Biochemist: Which surface of the bacterial endoribonuclease YbeY does this nanobody cover?

Structural biologist: It covers a beta strand and the neighbouring helices and loops. All structures and binding outcomes here are computed, with no affinity measurements behind them.

Biochemist: The target sequence is: MVIHHQYITLPYPEEKLLEIAEKIYRAEKISLRKKTNLILCSDYYIRKLNRQYRDIDKATDVLSFEIGDSDLMGEIYISLERAKVQAKRFGITYDDEIIRLFVHGMFHLQGYDHQDDKEREVMERKERKYIKL

The starting nanobody, numbered sequentially rather than by an antibody scheme, is: QVQLVESGGGSVQAGGSLRLSCAASGVLFGILAMGWFRQAPGKQREFVAAIILSRGTTYYADSVKGRFTITRDNAKNTMYLQMDSLKPEDTAVYYCNALQLRSSDSIKVYWGQGTQVTVSS

Backbone model:
């Protein structure tokens, strides 16, 4: 996993994120040759992506780009500013919210989704192995 | 699943023109954008052009602006790249891609297999 920063200097739980990524790769039998790019960014940056690709002019907490057929699993964009706001609202730590969003993005990159209740239950069950929620 | 097939590549002399096509098939609901990238031998894949389907907005790399034009035929589910005033440095394998909305927070990226463009001086 490669971690990038875009217009943000907030702290984040780097060692735990790398540990969780490694656990997910092992448990889901993902080739170590496939990279994951994690982009930690501001509300401004992720709002710009939302406007560009989804025609929605607002910030979101996470956006995943599943790429799938190269040495790249995909890209996960997380707004640390949005994570901070959401952690406070949910009554969990800032670090735990970042981890939750990262795990959620990681399972999207593997093709999991939540379009109906059955899909959501499957994806949520996978996620719960790696988060405190 | 989306399948993308490029065509229209070939050899041309500098100053010439080519038109690339990218035909999309499969489950096409939710396609947000389509685009062209290229990769010369020993180099990283680089952005060439894109079109946002909802608004029709186009984007171009500075190196091709004014020479290349991206268009789309919605009826045929086909995207085109008109390449005029070609230069030897435009020589590359050209790939089309498509971005499909999967859920509120997930986009899947699809790639074609590529088509060779060779521009001789």
């Amino acid at each position: 996993m490669v971690i990038h920063h875009q217009y943000i200097t907030l702290p984040y739980p780097e060692e735990k994120l790398l540990e969780i990524a490694e656990k997910i790769y092992r448990a889901e039998k993902i080739s170590l040759r496939k990279k994951t790019n994690l982009i930690l960014c501001s509300d401004y940056y992720i709002r710009k992506l939302n406007r560009q690709y989804r025609d929605i002019d607002k910030a979101t907490d996470v956006l995943s780009f599943e790429i799938g057929d190269s040495d790249l699993m995909g890209e996960i964009y997380i707004s640390l500013e949005r994570a901070k706001v959401q952690a406070k609202r949910f009554g969990i730590t800032y670090d735990d919210e970042i981890i939750r969003l990262f795990v959620h993005g990681m399972f999207h990159l593997q093709g999991y989704d939540h379009q109906d209740d059955k899909e959501r239950e499957v994806m949520e069950r996978k996620e719960r192995k790696y988060i405190k929620l | 699943q989306v399948q993308l097939v490029e065509s229209g590549g070939g050899s041309v002399q500098a100053g010439g023109s080519l038109r690339l096509s990218c035909a999309a098939s499969g489950v096409l609901f939710g396609i947000l954008a389509m685009g062209w990238f290229r990769q010369a031998p020993g180099k990283q894949r680089e952005f060439v052009a894109a079109i946002i389907l909802s608004r029709g907005t186009t984007y171009y790399a500075d190196s091709v602006k004014g020479r290349f034009t991206i268009t789309r035929d919605n009826a045929k589910n086909t995207m085109y790249l008109q390449m005029d005033s070609l230069k030897p440095e435009d020589t590359a394998v050209y790939y089309c891609n498509a971005l499909q909305l999967r859920s509120s927070d997930s986009i899947k990226v699809y790639w074609g297999q590529g088509t060779q463009v060779t521009v001789s001086s």

Binder Gly30 and Ala33 have no stable contacts. Asp105, in CDR3, pairs backbones with target Ser64, touches Val62 and hydrogen-bonds to His104, His108 and His114. Does combining p.Gly30Asn, p.Ala33Tyr and p.Asp105Gly impair binding?

Structural biologist: Yes, predicted binding is impaired, and no reliable pose emerges. Losing the carboxylate that faces the histidines is a plausible cause, though the mutations are not separated. The starting design remains the template, meaning the best so far, on which each design is built.

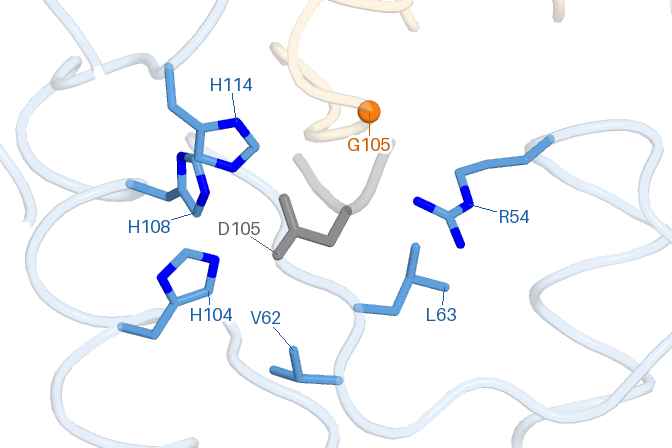
Binder p.Asp105Gly, with the old residue gray and the new orange, near target His104, His108 and His114 in blue. In every panel, a dashed line is a polar contact in that particular model; only those that persist from model to model count as bonds in the text.

Biochemist: Binder Leu32 in CDR1 rests against target Tyr53 and Arg54, and Ser103 in CDR3 hydrogen-bonds to target Asp113. How do p.Leu32Val and p.Ser103Asp look for binding?

Structural biologist: Promising: predicted binding improves, and both enter the template. Val32 only grazes target Tyr53, while Asp103 meets target His108, Asp113 and His114, hydrogen-bonding to the His114 backbone. That may outweigh repulsion from target Asp113, but either mutation could be responsible.

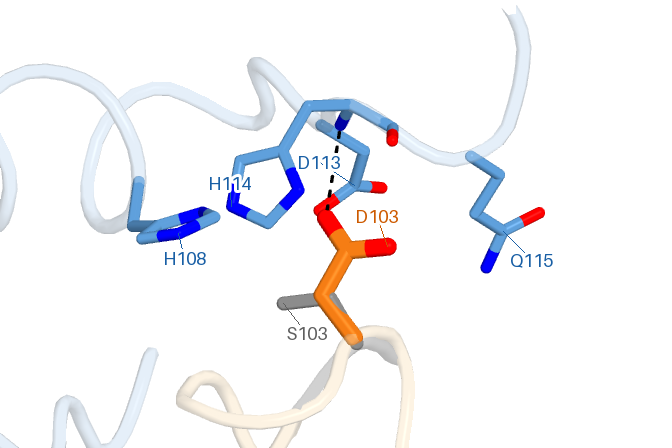
Binder p.Ser103Asp beside target His108, Asp113 and His114.

Biochemist: Binder Leu101 in CDR3 lies against target Arg54. If p.Leu101Arg were the only difference from the template, would binding remain the same?

Structural biologist: No, it is predicted to decrease. Arg101 finds no lasting partner, and binder Asp103 loses its hydrogen bond to target His114. Placing a positive charge near target Arg54 may be unfavorable in this template.

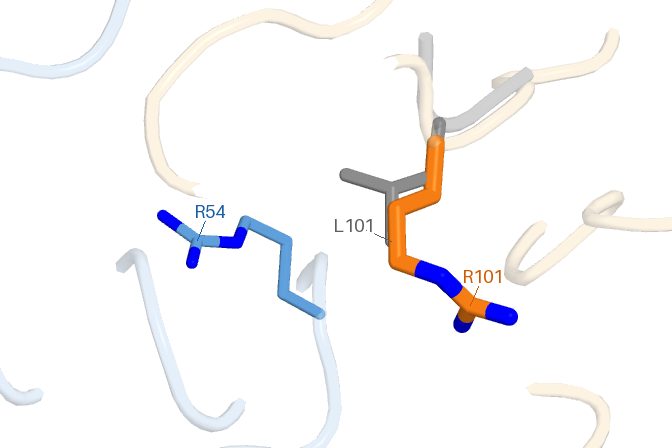
Binder p.Leu101Arg with target Arg54.

Biochemist: Binder Arg55 in CDR2 forms a salt bridge with target Asp55, while binder Asp103 and Asp105 engage the target histidines. After p.Arg55Tyr, p.Asp103His and p.Asp105Tyr, how well does it bind?

Structural biologist: The prediction is far less well than before, with no dependable placement. Losing the charged groups and crowding the histidines with rings could both contribute.

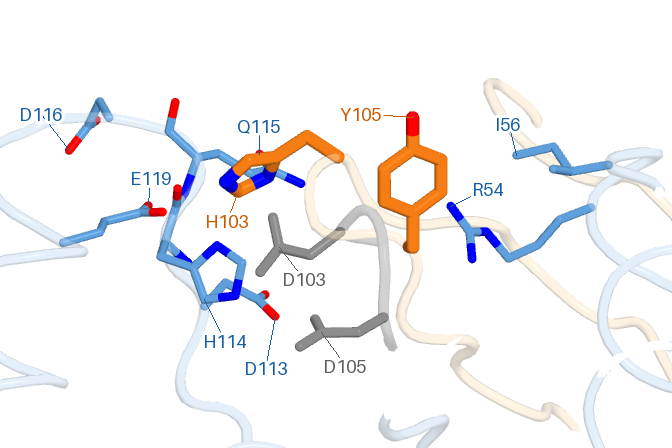
Binder p.Asp105Tyr and p.Asp103His, overlaid on the template's pose, near target Arg54, Asp113 and His114.

Biochemist: Binder Leu99 in CDR3 sits against target Tyr53 and Phe65. Were the binder to carry p.Leu99Tyr, how would it fare?

Structural biologist: Worse than the template, by prediction. The binder sits differently, with Tyr99 against target Phe65 and Ile67, suggesting that the larger ring fits the original arrangement poorly.

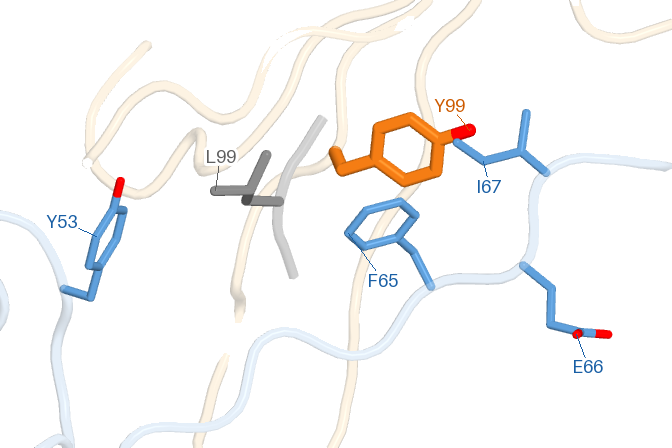
Binder p.Leu99Tyr among target Tyr53, Phe65 and Ile67.

Biochemist: Binder Val32 brushes target Tyr53, and Ser104 in CDR3 makes a backbone hydrogen bond to target Arg54. Do p.Val32Phe and p.Ser104Gly impair binding?

Structural biologist: Yes, modelled binding is severely impaired, and the pose is uncertain. Phenylalanine may be too bulky, or glycine may loosen the loop.

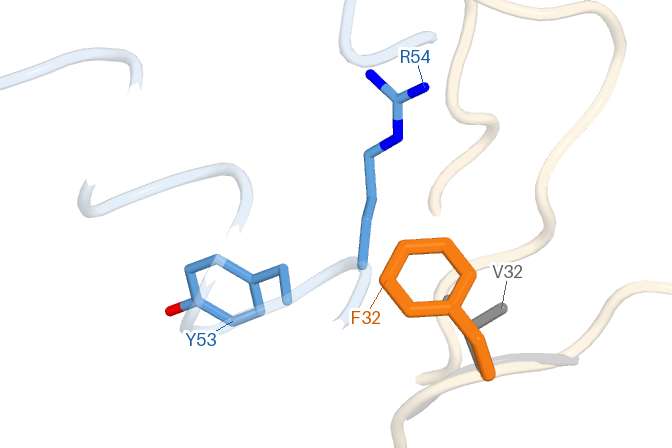
Binder p.Val32Phe near target Tyr53 and Arg54.

Biochemist: Binder Ile107 in CDR3 contacts target Tyr53 and Phe65 and pairs backbones with target Ser64 and Glu66. How does p.Ile107Ser look?

Structural biologist: Poor; computed binding deteriorates. The pose changes and Ser107 holds no stable contact. The backbone pairing probably depends on a hydrophobic side chain seated against the aromatic rings.

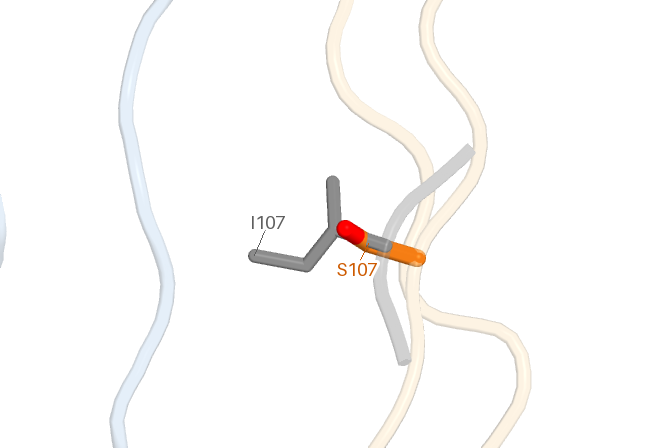
Binder p.Ile107Ser, with the old binder overlaid on the new pose and no target residue close enough to draw.

Biochemist: Next door, binder Ser106 touches target His108. With p.Ser106Tyr as the only difference, would binding remain the same?

Structural biologist: No, it is expected to increase, so Tyr106 joins the template. It lies against target His108 and Asp113 and hydrogen-bonds to target Glu66, while binder Trp111 gains a hydrogen bond to the target Ile67 backbone. These gains apparently outweigh the salt bridges that binder Arg102 and Lys108 lose with target Glu66.

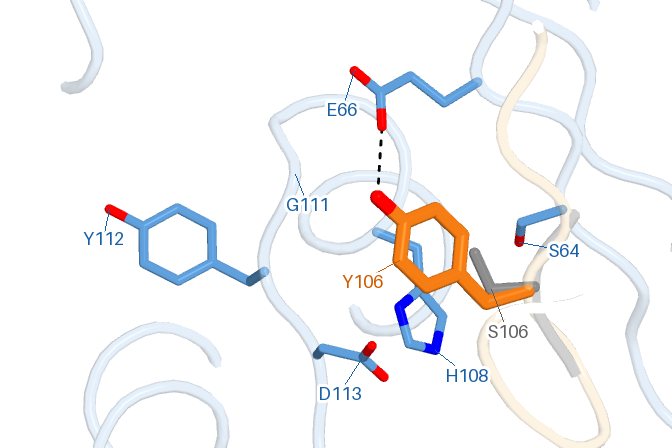
Binder p.Ser106Tyr with target Glu66, His108 and Asp113.

Biochemist: Binder Tyr106 now holds those contacts, and Ile107 still rests on target Tyr53 and Phe65. After p.Tyr106Ser and p.Ile107Leu, how well does it bind?

Structural biologist: Much less well, the predictions say, and without a trustworthy pose. Earlier templates dock with Ser106, so the reversion alone seems insufficient, and leucine's shape probably suits position 107 poorly.

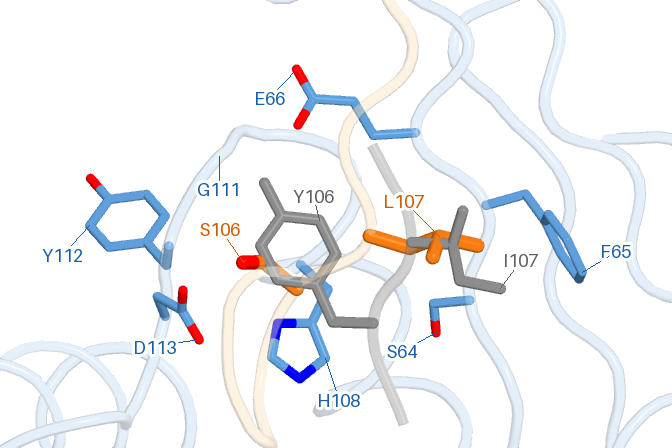
Binder p.Ile107Leu and p.Tyr106Ser, overlaid on the template's pose, near target Phe65, Glu66 and His108.

Biochemist: Binder Val32 touches target Tyr53. Binder Leu101 leans on target Arg54, to which binder Ser104 makes a backbone hydrogen bond. Were the binder to carry p.Val32Leu, p.Leu101Arg and p.Ser104Trp, how would it fare?

Structural biologist: It is predicted to fare better than the template, and all three are carried forward. Leu32 contacts target Tyr53 and Asp55, and Trp104 covers target Thr60 and His114. Arg101 forms a salt bridge with target Asp55, hydrogen-bonds to target Asn50 and touches target Ile56. Since p.Leu101Arg alone is unfavorable, its companions may help it reach these partners, but no single mutation can take the credit.

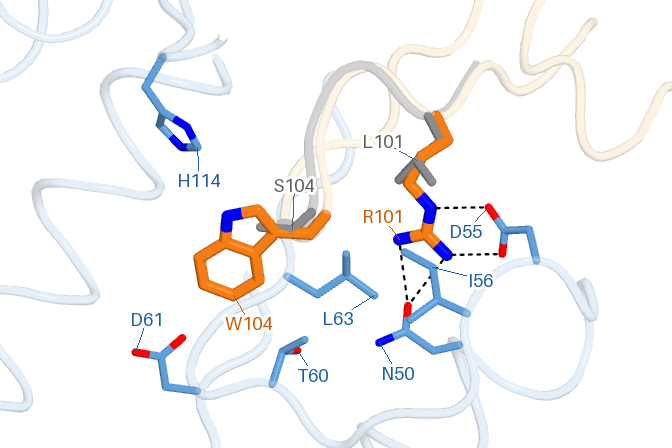
Binder p.Ser104Trp and p.Leu101Arg with target Asn50, Asp55, Thr60 and His114.

Biochemist: Binder Arg102 in CDR3 makes a backbone hydrogen bond to target Gln115, and Tyr106 hydrogen-bonds to target Glu66. Do p.Arg102Leu and p.Tyr106Phe impair binding?

Structural biologist: Yes, predicted binding falls sharply, leaving no credible pose. Phenylalanine lacks the hydrogen-bonding hydroxyl, and leucine removes a positive charge near acidic target residues. Either loss might matter.

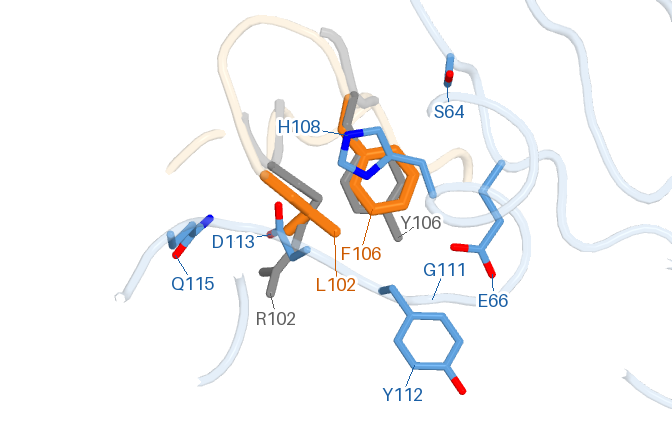
Binder p.Tyr106Phe and p.Arg102Leu near target Glu66, Asp113 and Gln115.

Biochemist: Binder Leu28 in CDR1 has no consistent target contact. How does p.Leu28Thr look?

Structural biologist: Unremarkable, with computed binding essentially unchanged. Threonine finds no partner either, which probably explains it. The template keeps Leu28.

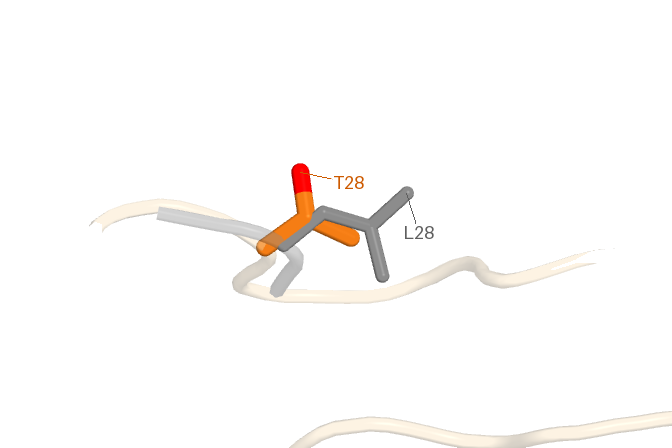
Binder p.Leu28Thr, with no target residue near enough to draw.

Biochemist: Binder Ile107 now contacts target Leu63 and Phe65 while pairing with the strand. If p.Ile107Met were the only difference, would binding remain the same?

Structural biologist: Yes, it is predicted to stay about the same. Met107 keeps those contacts and also reaches target Tyr53. Its flexible, unbranched chain may adapt where leucine cannot. The template retains Ile107.

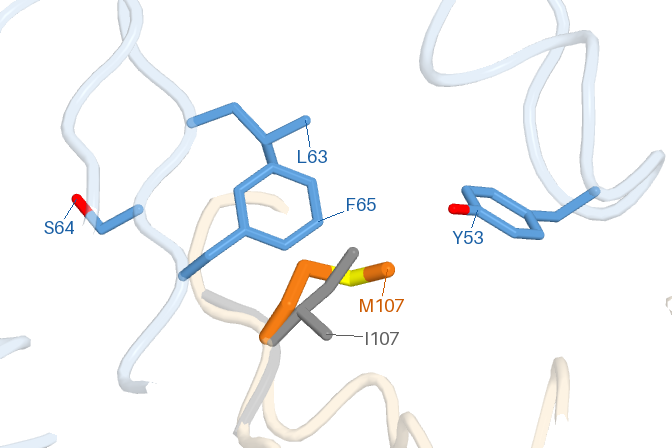
Binder p.Ile107Met with target Tyr53, Leu63 and Phe65.

Biochemist: In this template, binder Leu99 touches only target Tyr53. After p.Leu99Tyr here, how well does it bind?

Structural biologist: Probably less well than before, according to the prediction. Tyr99 contacts both target Tyr53 and Phe65, so the contacts do not explain the decline.

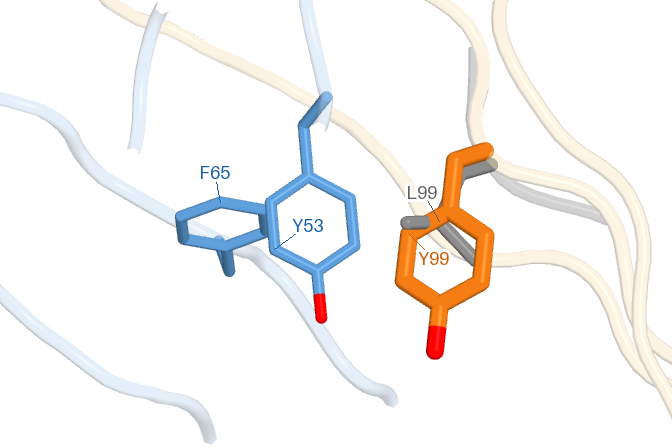
Binder p.Leu99Tyr beside target Tyr53 and Phe65.

Biochemist: Binder Asp103 hydrogen-bonds to target His114, and Asp105 to target His104, His108 and His114. Were the binder to carry p.Asp103Glu and p.Asp105Gly, how would it fare?

Structural biologist: Far worse than the template, as modelled. Glu103 touches target His114 and Gln115 but lacks the hydrogen bond, and Gly105 retains only backbone pairing with target Ser64. Losing the bonds to the histidines is the likely cause, though each mutation's share is unknown.

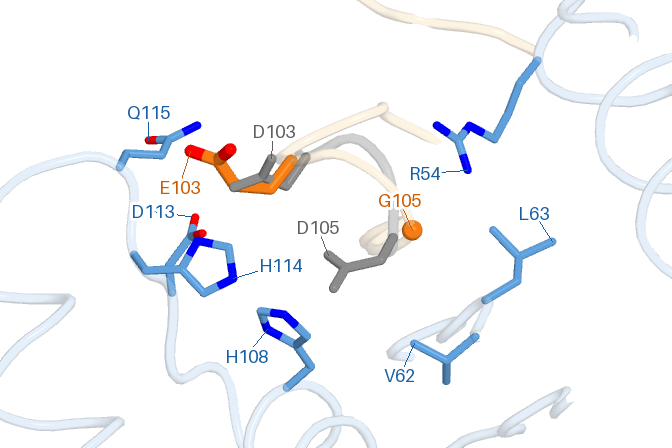
Binder p.Asp105Gly and p.Asp103Glu near target His108, His114 and Gln115.

Biochemist: Binder Thr57 in CDR2 makes no lasting contact. Does p.Thr57Ile impair binding?

Structural biologist: No; predicted binding is left about intact. Ile57 does not engage the target either, and the template keeps threonine.

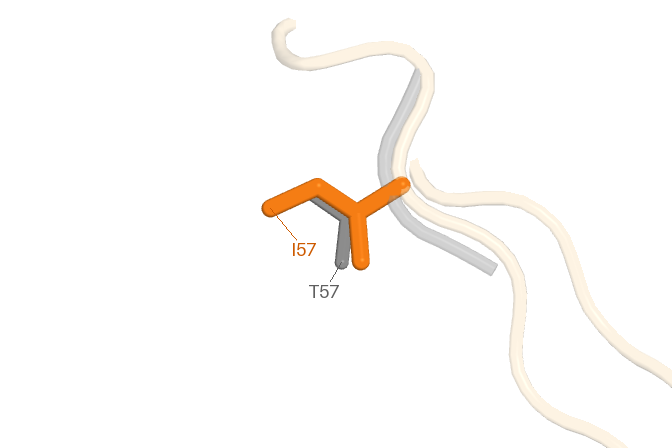
Binder p.Thr57Ile, with no target residue within drawing range.

Biochemist: Which design is best overall?

Structural biologist: The template carrying p.Leu101Arg, p.Ser103Asp, p.Ser104Trp and p.Ser106Tyr, with Leu32 restored. It is predicted to bind far better than the start, with a confidently modelled interface.

Its sequence is: QVQLVESGGGSVQAGGSLRLSCAASGVLFGILAMGWFRQAPGKQREFVAAIILSRGTTYYADSVKGRFTITRDNAKNTMYLQMDSLKPEDTAVYYCNALQRRDWDYIKVYWGQGTQVTVSS

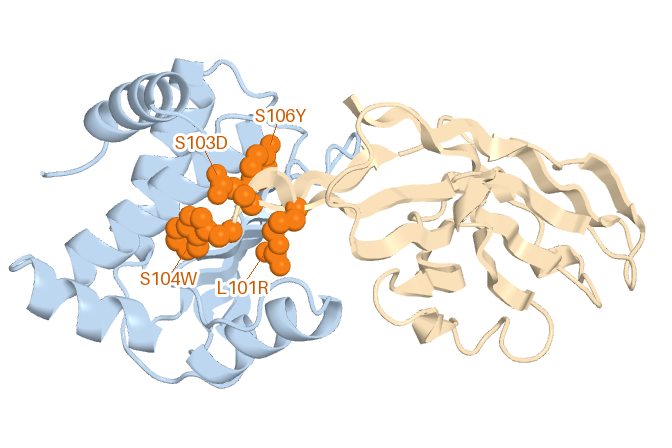
The whole final complex, with the target pale blue, the binder pale orange and side chains that differ from the start as orange spheres.

Biochemist: So what does this target want from a binder?

Structural biologist: The predictions favor a CDR3 that pairs with the target strand, joining the backbones of binder residues 105, 107 and 109 to target Ser64 and Glu66. They favor aspartates at binder positions 103 and 105 for the target histidines, tyrosine at 106 to span target His108 and Glu66, and isoleucine or methionine at 107 against target Phe65. Binder Leu32, Arg101 and Trp104 are favored as a set, and Leu99 suits target Tyr53.

They disfavor tyrosine at binder position 99, serine and probably leucine at 107, and Arg101 introduced alone. Designs that replace binder Asp105, combine Phe32 with Gly104, or combine Leu102 with Phe106 also lose predicted binding, while the mutations at 28 and 57, away from the interface, make little difference.